# Tuning a minibinder against an SRPBCC domain-containing protein

The starting design is a 64-residue minibinder with three helices, modelled against an SRPBCC domain-containing protein from Carboxylicivirga. All structures and binding effects here are computed, not measured.

Target sequence: MKVEAIITQQIFNCSSARIWEAITKVDEMRQWFFNNIPDFKAEPGFETQFMVDAGERQFMHLWRIIEVEKLKLIKYHWSYEDYTGVGFVTFKIEEKETYTTLIVISEGMGSFEPKVPEFSRESCQGGWNYFIKEQLKSYLATS

Starting design: LSEEEVEYYLEIIRVLAPKLMEAKQKGDKERQRIIKERMKKILRYMIENGNEEARGYLYPVKNQ

The two are predicted to dock like this:
Amino acid sequence: MKVEAIITQQIFNCSSARIWEAITKVDEMRQWFFNNIPDFKAEPGFETQFMVDAGERQFMHLWRIIEVEKLKLIKYHWSYEDYTGVGFVTFKIEEKETYTTLIVISEGMGSFEPKVPEFSRESCQGGWNYFIKEQLKSYLATS
Amino acid sequence: LSEEEVEYYLEIIRVLAPKLMEAKQKGDKERQRIIKERMKKILRYMIENGNEEARGYLYPVKNQ
């Protein structure tokens, strides 16, 4: 079954270089994203994993970086160790004359088990709204 | 929950989220704990009343 991508976007008053740092330097990612990311490199083929406790369920995140265009785009292969399914997440930066837009595109949600509440479209959209529109926005406004 | 009630509770989360980031950057662990506990209580109430978007918020709040 095809499922529409989940698209989350936010305008920032900073350069593409500043946003790139925030989304690719692991010390910064730990501030607004996941605090337990063990390492991160914006290089195709880089892999990392970390456990996230969602209360009733736990999710071992498996990330593999599959595409990088410095200052413009990073694309992840995104899956969970104990769950079937494969997702793709793209962070895309579009710099304009007076502002920069970050666009996060989450694809492949139809491949995940639909009875797991955390995999619902509504839950996934909620998580991206919080990470991007609240935490990253606040982080960049104060850093 | 009605659409109006959902927006009311999410707006409280939107007010608290930047305060949590501020507390984190200042190293104020007690304020972080207080804000997180208030956010979690609201989000759990929303989840228990059928709002799955709130489930997506609870996940990050617990892990920040």

The binder's first helix sets Met21 against target Trp32, Gln135, Ser138 and Tyr139, while its second touches target Tyr130 through Met39. The third supplies most of the interface, running along the target's helical surface from Pro117 to Phe131 and reaching across to Phe34 and Val52. At the binder's tip, Gln64 hydrogen bonds to the target's backbone and side chains.

## Trial 1: Glu53His

Swap in Glu53His and the design ends up a weaker predicted binder. Glu53, in the third helix, only grazes target Glu122, Gly126 and Asn129. The variant cannot be placed reliably, and such light contacts do not explain the loss.

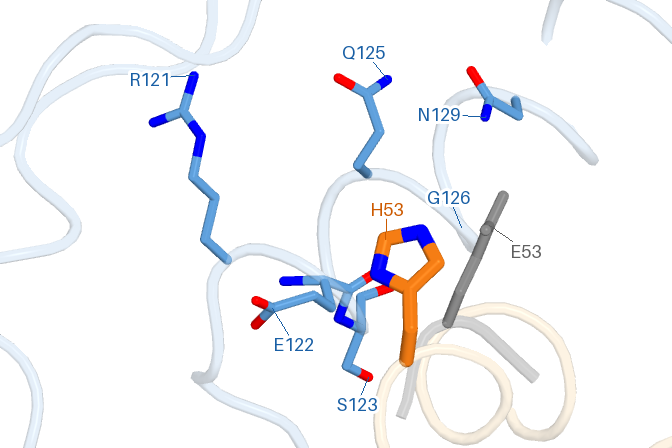
Glu53His overlaid on the earlier pose, with the old side chain gray, the new one orange, and target residues including Glu122 and Asn129 blue. Dashes in these pictures mark polar contacts in a single prediction; only those that persist from model to model count as bonds in the text.

## Trial 2: Met21Ser

Grafting Met21Ser onto the best design so far loosens its modelled grip. Methionine reaches from the first helix to target Trp32, Gln135, Ser138 and Tyr139. The variant's placement is uncertain, but a short, polar serine probably cannot cover this partly aromatic patch.

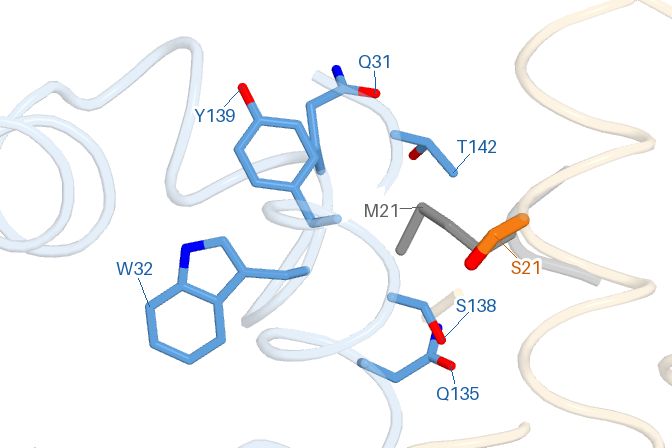
Met21Ser overlaid on the earlier pose, near target Trp32, Ser138 and Tyr139.

## Trial 3: Tyr59Ser

Variant Tyr59Ser has lower predicted affinity than the best design so far. This third-helix tyrosine rests against target Phe34, Val52, Ala54, Phe59 and His61, and hydrogen bonds to the histidine. No dependable pose emerges with serine, which may offer too little nonpolar surface.

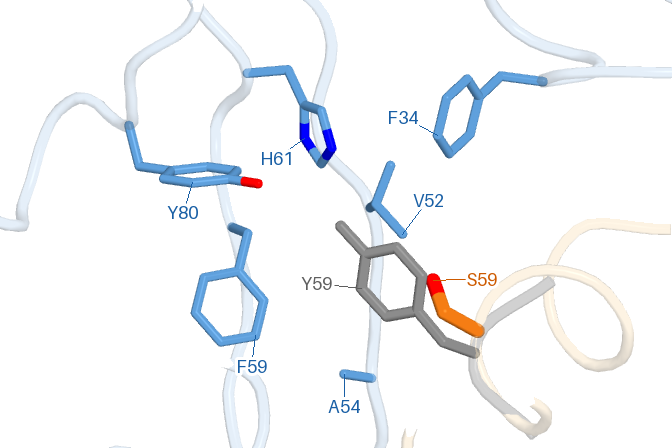
Tyr59Ser overlaid on the earlier pose, near target Phe34, Val52 and His61.

## Trial 4: Leu20Phe

The Leu20Phe variant is expected to bind less tightly than the best design so far. Leu20, in the first helix, just brushes target Tyr130. A larger ring might disturb the binder's own packing, but the modelled complex is too uncertain to show a cause.

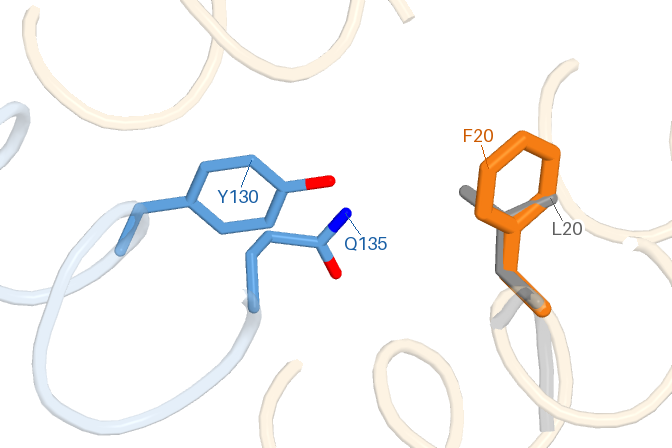
Leu20Phe beside target Tyr130 and Gln135.

## Trial 5: Arg55Phe

For Arg55Phe, computed affinity falls relative to the best design so far. Arg55, in the third helix, lies against target Pro117, Glu118 and Ser123, close to the like charge of target Arg57. Phenylalanine would remove that repulsion, yet gives no reliable pose. Perhaps arginine's attraction to the acidic Glu118 matters more.

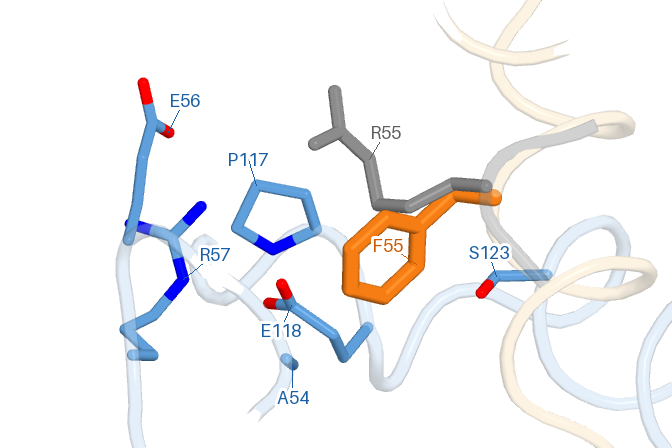
Arg55Phe overlaid on the earlier pose, near target Arg57, Pro117 and Glu118.

## Trial 6: Glu52Val

In the Glu52Val variant, the predicted interaction weakens. Glu52 skims target Pro117, Ser120, Glu122 and Ser123, which explains little, and the variant's position is unresolved. Valine branches close to the backbone and generally suits helices less well, so it may unsettle the third helix.

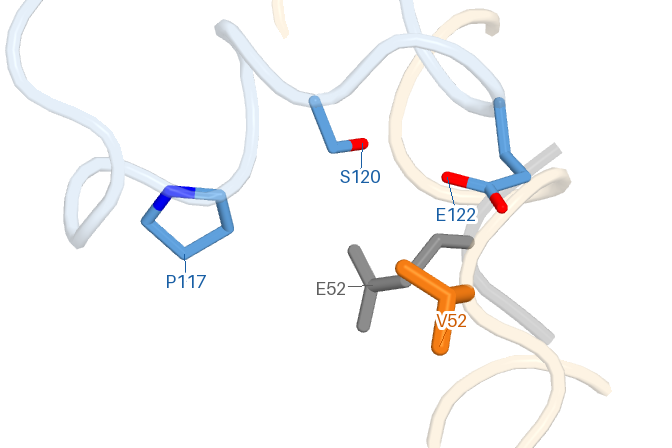
Glu52Val overlaid on the earlier pose, near target Pro117, Ser120 and Glu122.

## Trial 7: Arg55Leu

Swap in Arg55Leu and predicted binding ends up weaker. Whether leucine keeps arginine's contacts with target Pro117, Glu118 and Ser123 is unclear, since its pose is doubtful. Both aromatic and aliphatic replacements lose ground, suggesting that this site prefers a polar or positive side chain.

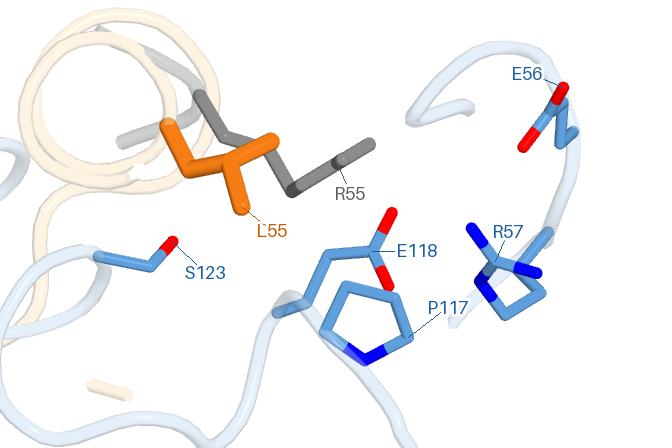
Arg55Leu overlaid on the earlier pose, near target Pro117, Glu118 and Ser123.

## Trial 8: Met21Arg

Grafting Met21Arg onto the best design so far loosens its computed grip. Arginine is long enough to reach methionine's partners, including target Trp32 and Tyr139, but no trustworthy arrangement emerges. Partly burying a charge there may be costly.

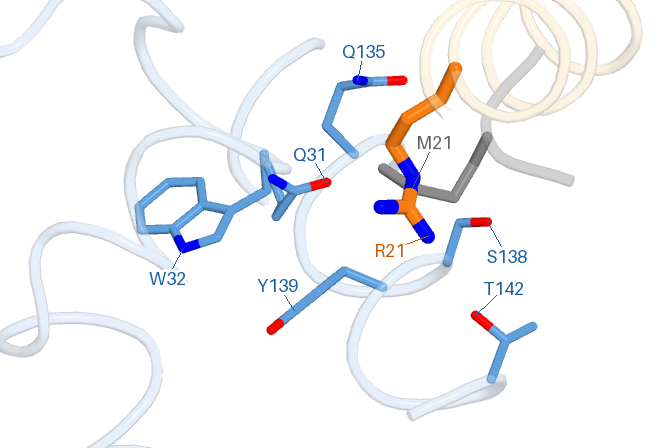
Met21Arg beside target Trp32, Gln135, Ser138 and Tyr139.

## Trial 9: Gly56Ser

Variant Gly56Ser shows lower modelled affinity than the best design so far. The backbone of Gly56, in the third helix, hydrogen bonds to target Ser123. So close an approach may leave no room for a side chain, though the variant's uncertain placement cannot confirm this.

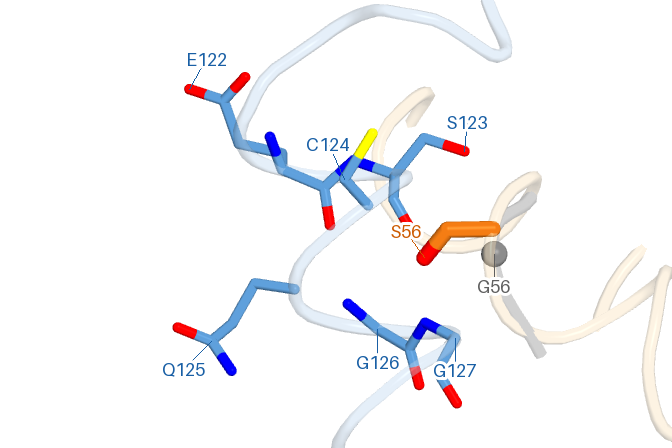
Gly56Ser overlaid on the earlier pose, near target Ser123, Gly126 and Gly127.

## Trial 10: Val61Ser

The Val61Ser variant is predicted to bind less tightly than the best design so far, which is still the starting design. Val61, in the third helix, presses against target Tyr130. Serine yields no clear binding geometry and is presumably a poorer partner for that ring.

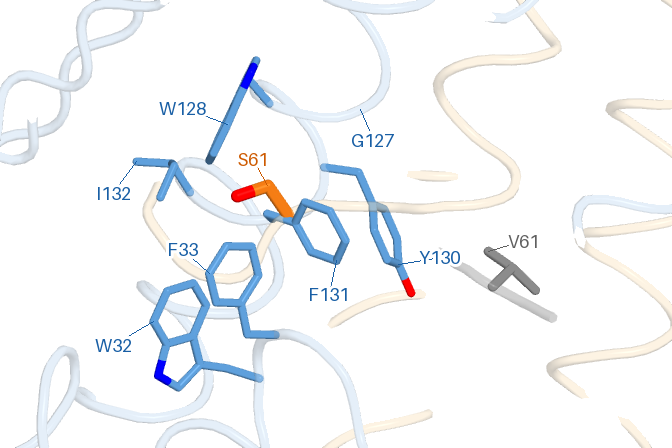
Val61Ser overlaid on the earlier pose, near target Tyr130 and Phe131.

## Trial 11: Pro60Gly

For Pro60Gly, predicted affinity rises sharply, and the change is carried forward. Proline sits against target Tyr130 and Phe131, which glycine hardly reaches. Elsewhere, binder Tyr57 gains contact with target Asn129, and binder Tyr59 with target Glu118. The hydrogen bond from binder Asn63 to target Asn35 becomes one between backbones, while binder Gln25 loses its bond to target Thr142.

Proline lacks the backbone NH that a helix uses for hydrogen bonding. Removing its rigid ring may let the third helix settle more favorably against the target, outweighing the lost packing.

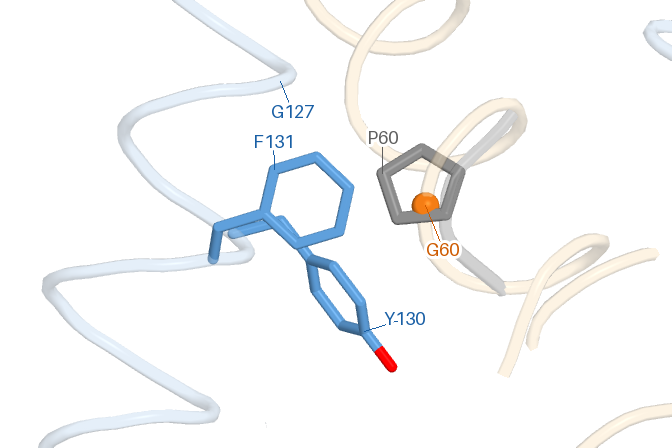
Pro60Gly beside target Gly127, Tyr130 and Phe131.

## Trial 12: Tyr57Leu

With Tyr57Leu added to the Pro60Gly design, the modelled interaction is greatly weakened. The third-helix tyrosine covers target Gly126, Asn129 and Tyr130, whereas leucine meets only Gly126 and Tyr130. A glycine leaves a flat spot on the target's helix, which a broad ring probably covers better than a branched chain.

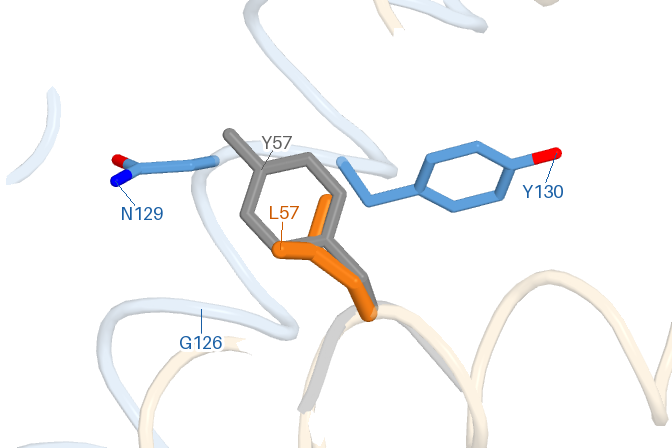
Tyr57Leu beside target Gly126, Asn129 and Tyr130.

## Trial 13: Glu53Phe

Swap in Glu53Phe and the design ends up a far weaker predicted binder. In the best design so far, Glu53 hydrogen bonds to target Asn129. Phenylalanine's side chain cannot make that bond, and the variant finds no convincing pose. Together with Glu53His, this suggests that rings substitute poorly for the flexible acid.

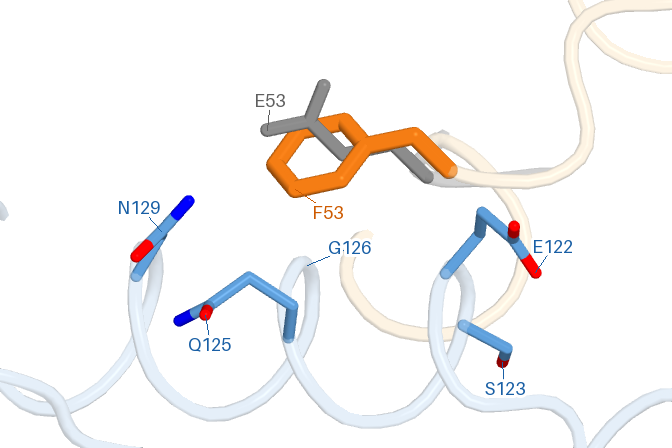
Glu53Phe overlaid on the earlier pose, near target Glu122, Gly126 and Asn129.

## Trial 14: Met21Arg with Gly60 in place

Grafting Met21Arg onto the best design so far greatly loosens its predicted grip. Arginine keeps methionine's packing partners and adds hydrogen bonds to target Gln135, Ser138 and the backbone of Gln31. However, binder Ala17 loses contact with target Glu134, and binder Gln64 loses its hydrogen bond to target Gln135. The new bonds may not repay the cost of stripping water from a charge and disturbing neighboring contacts.

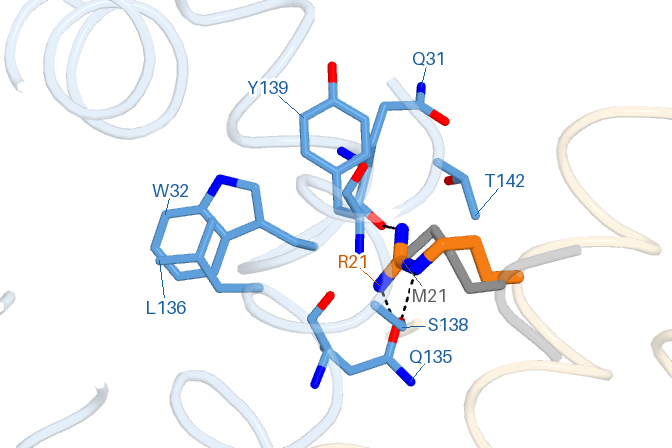
Met21Arg beside target Gln31, Trp32, Gln135 and Ser138.

## Trial 15: Tyr59Ile

Variant Tyr59Ile has higher computed affinity than the best design so far and is carried forward. Isoleucine keeps contact with target Ala54 and Glu118 but gives up Phe34, Val52, Phe59 and His61, including the hydrogen bond. Meanwhile, binder Lys62 comes against target Asp53 and Ala54, forming a salt bridge with Asp53. The smaller side chain may allow this pairing while retaining nonpolar surface that serine lacks.

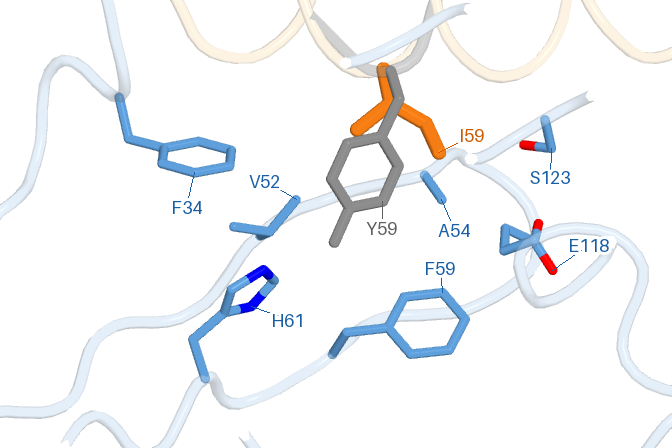
Tyr59Ile beside target Val52, Ala54, His61 and Glu118.

## Trial 16: Met21Ser with Ile59 and Gly60 in place

The Met21Ser variant is expected to bind less tightly than the best design so far. Serine still touches target Ser138 and gains a hydrogen bond to Thr142, but no longer reaches Trp32, Gln135 or Tyr139. Packing also disappears between binder Lys24 and target Gln31, and between binder Met39 and target Tyr130. The polar contact apparently cannot replace methionine's coverage.

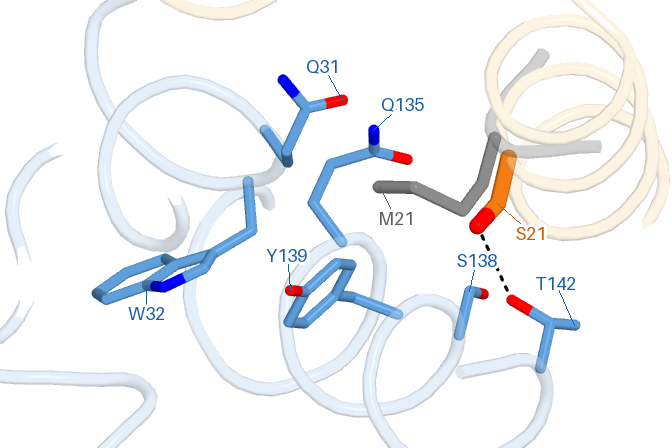
Met21Ser beside target Trp32, Ser138, Tyr139 and Thr142.

## The final design

The best design overall carries Pro60Gly and Tyr59Ile. It is predicted to bind far better than the start, and its interface is modelled with confidence.

Final sequence: LSEEEVEYYLEIIRVLAPKLMEAKQKGDKERQRIIKERMKKILRYMIENGNEEARGYLIGVKNQ

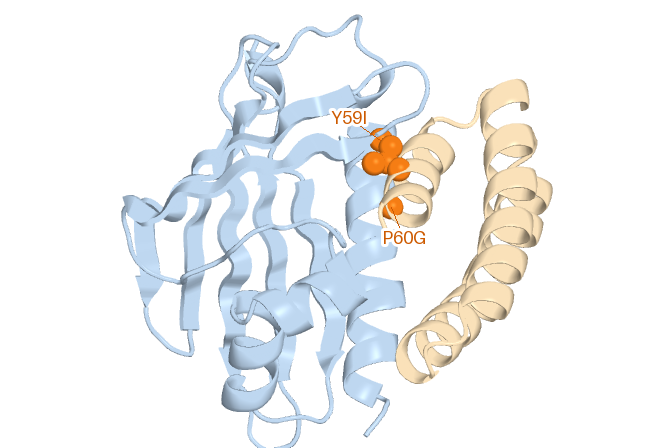
The final complex, with the target pale blue, the binder pale orange, and the Tyr59Ile and Pro60Gly changes as orange spheres.

## What this target wants from a binder

On the binder's first helix, the predictions favor a long, uncharged methionine at 21, against target Trp32 and Tyr139. On the third, they favor glutamate at 53 for target Asn129, an aromatic ring at 57 over target Gly126, and nonpolar valine at 61 against target Tyr130. They also favor glycine at 56 and 60, and keeping Leu20, Glu52 and Arg55. At 59, with Gly60 present, they prefer a medium-sized nonpolar side chain, accompanied by a salt bridge from binder Lys62 to target Asp53. Binder Lys24, Asn63 and Gln64 hydrogen bond to the target's backbone, though no trial tests them.

The predictions argue against proline at 60, serine at 21, 56, 59 or 61, arginine at 21, rings at 53, and hydrophobic replacements at 52 or 55. They reward the fit of the whole interface over extra contacts at a single position.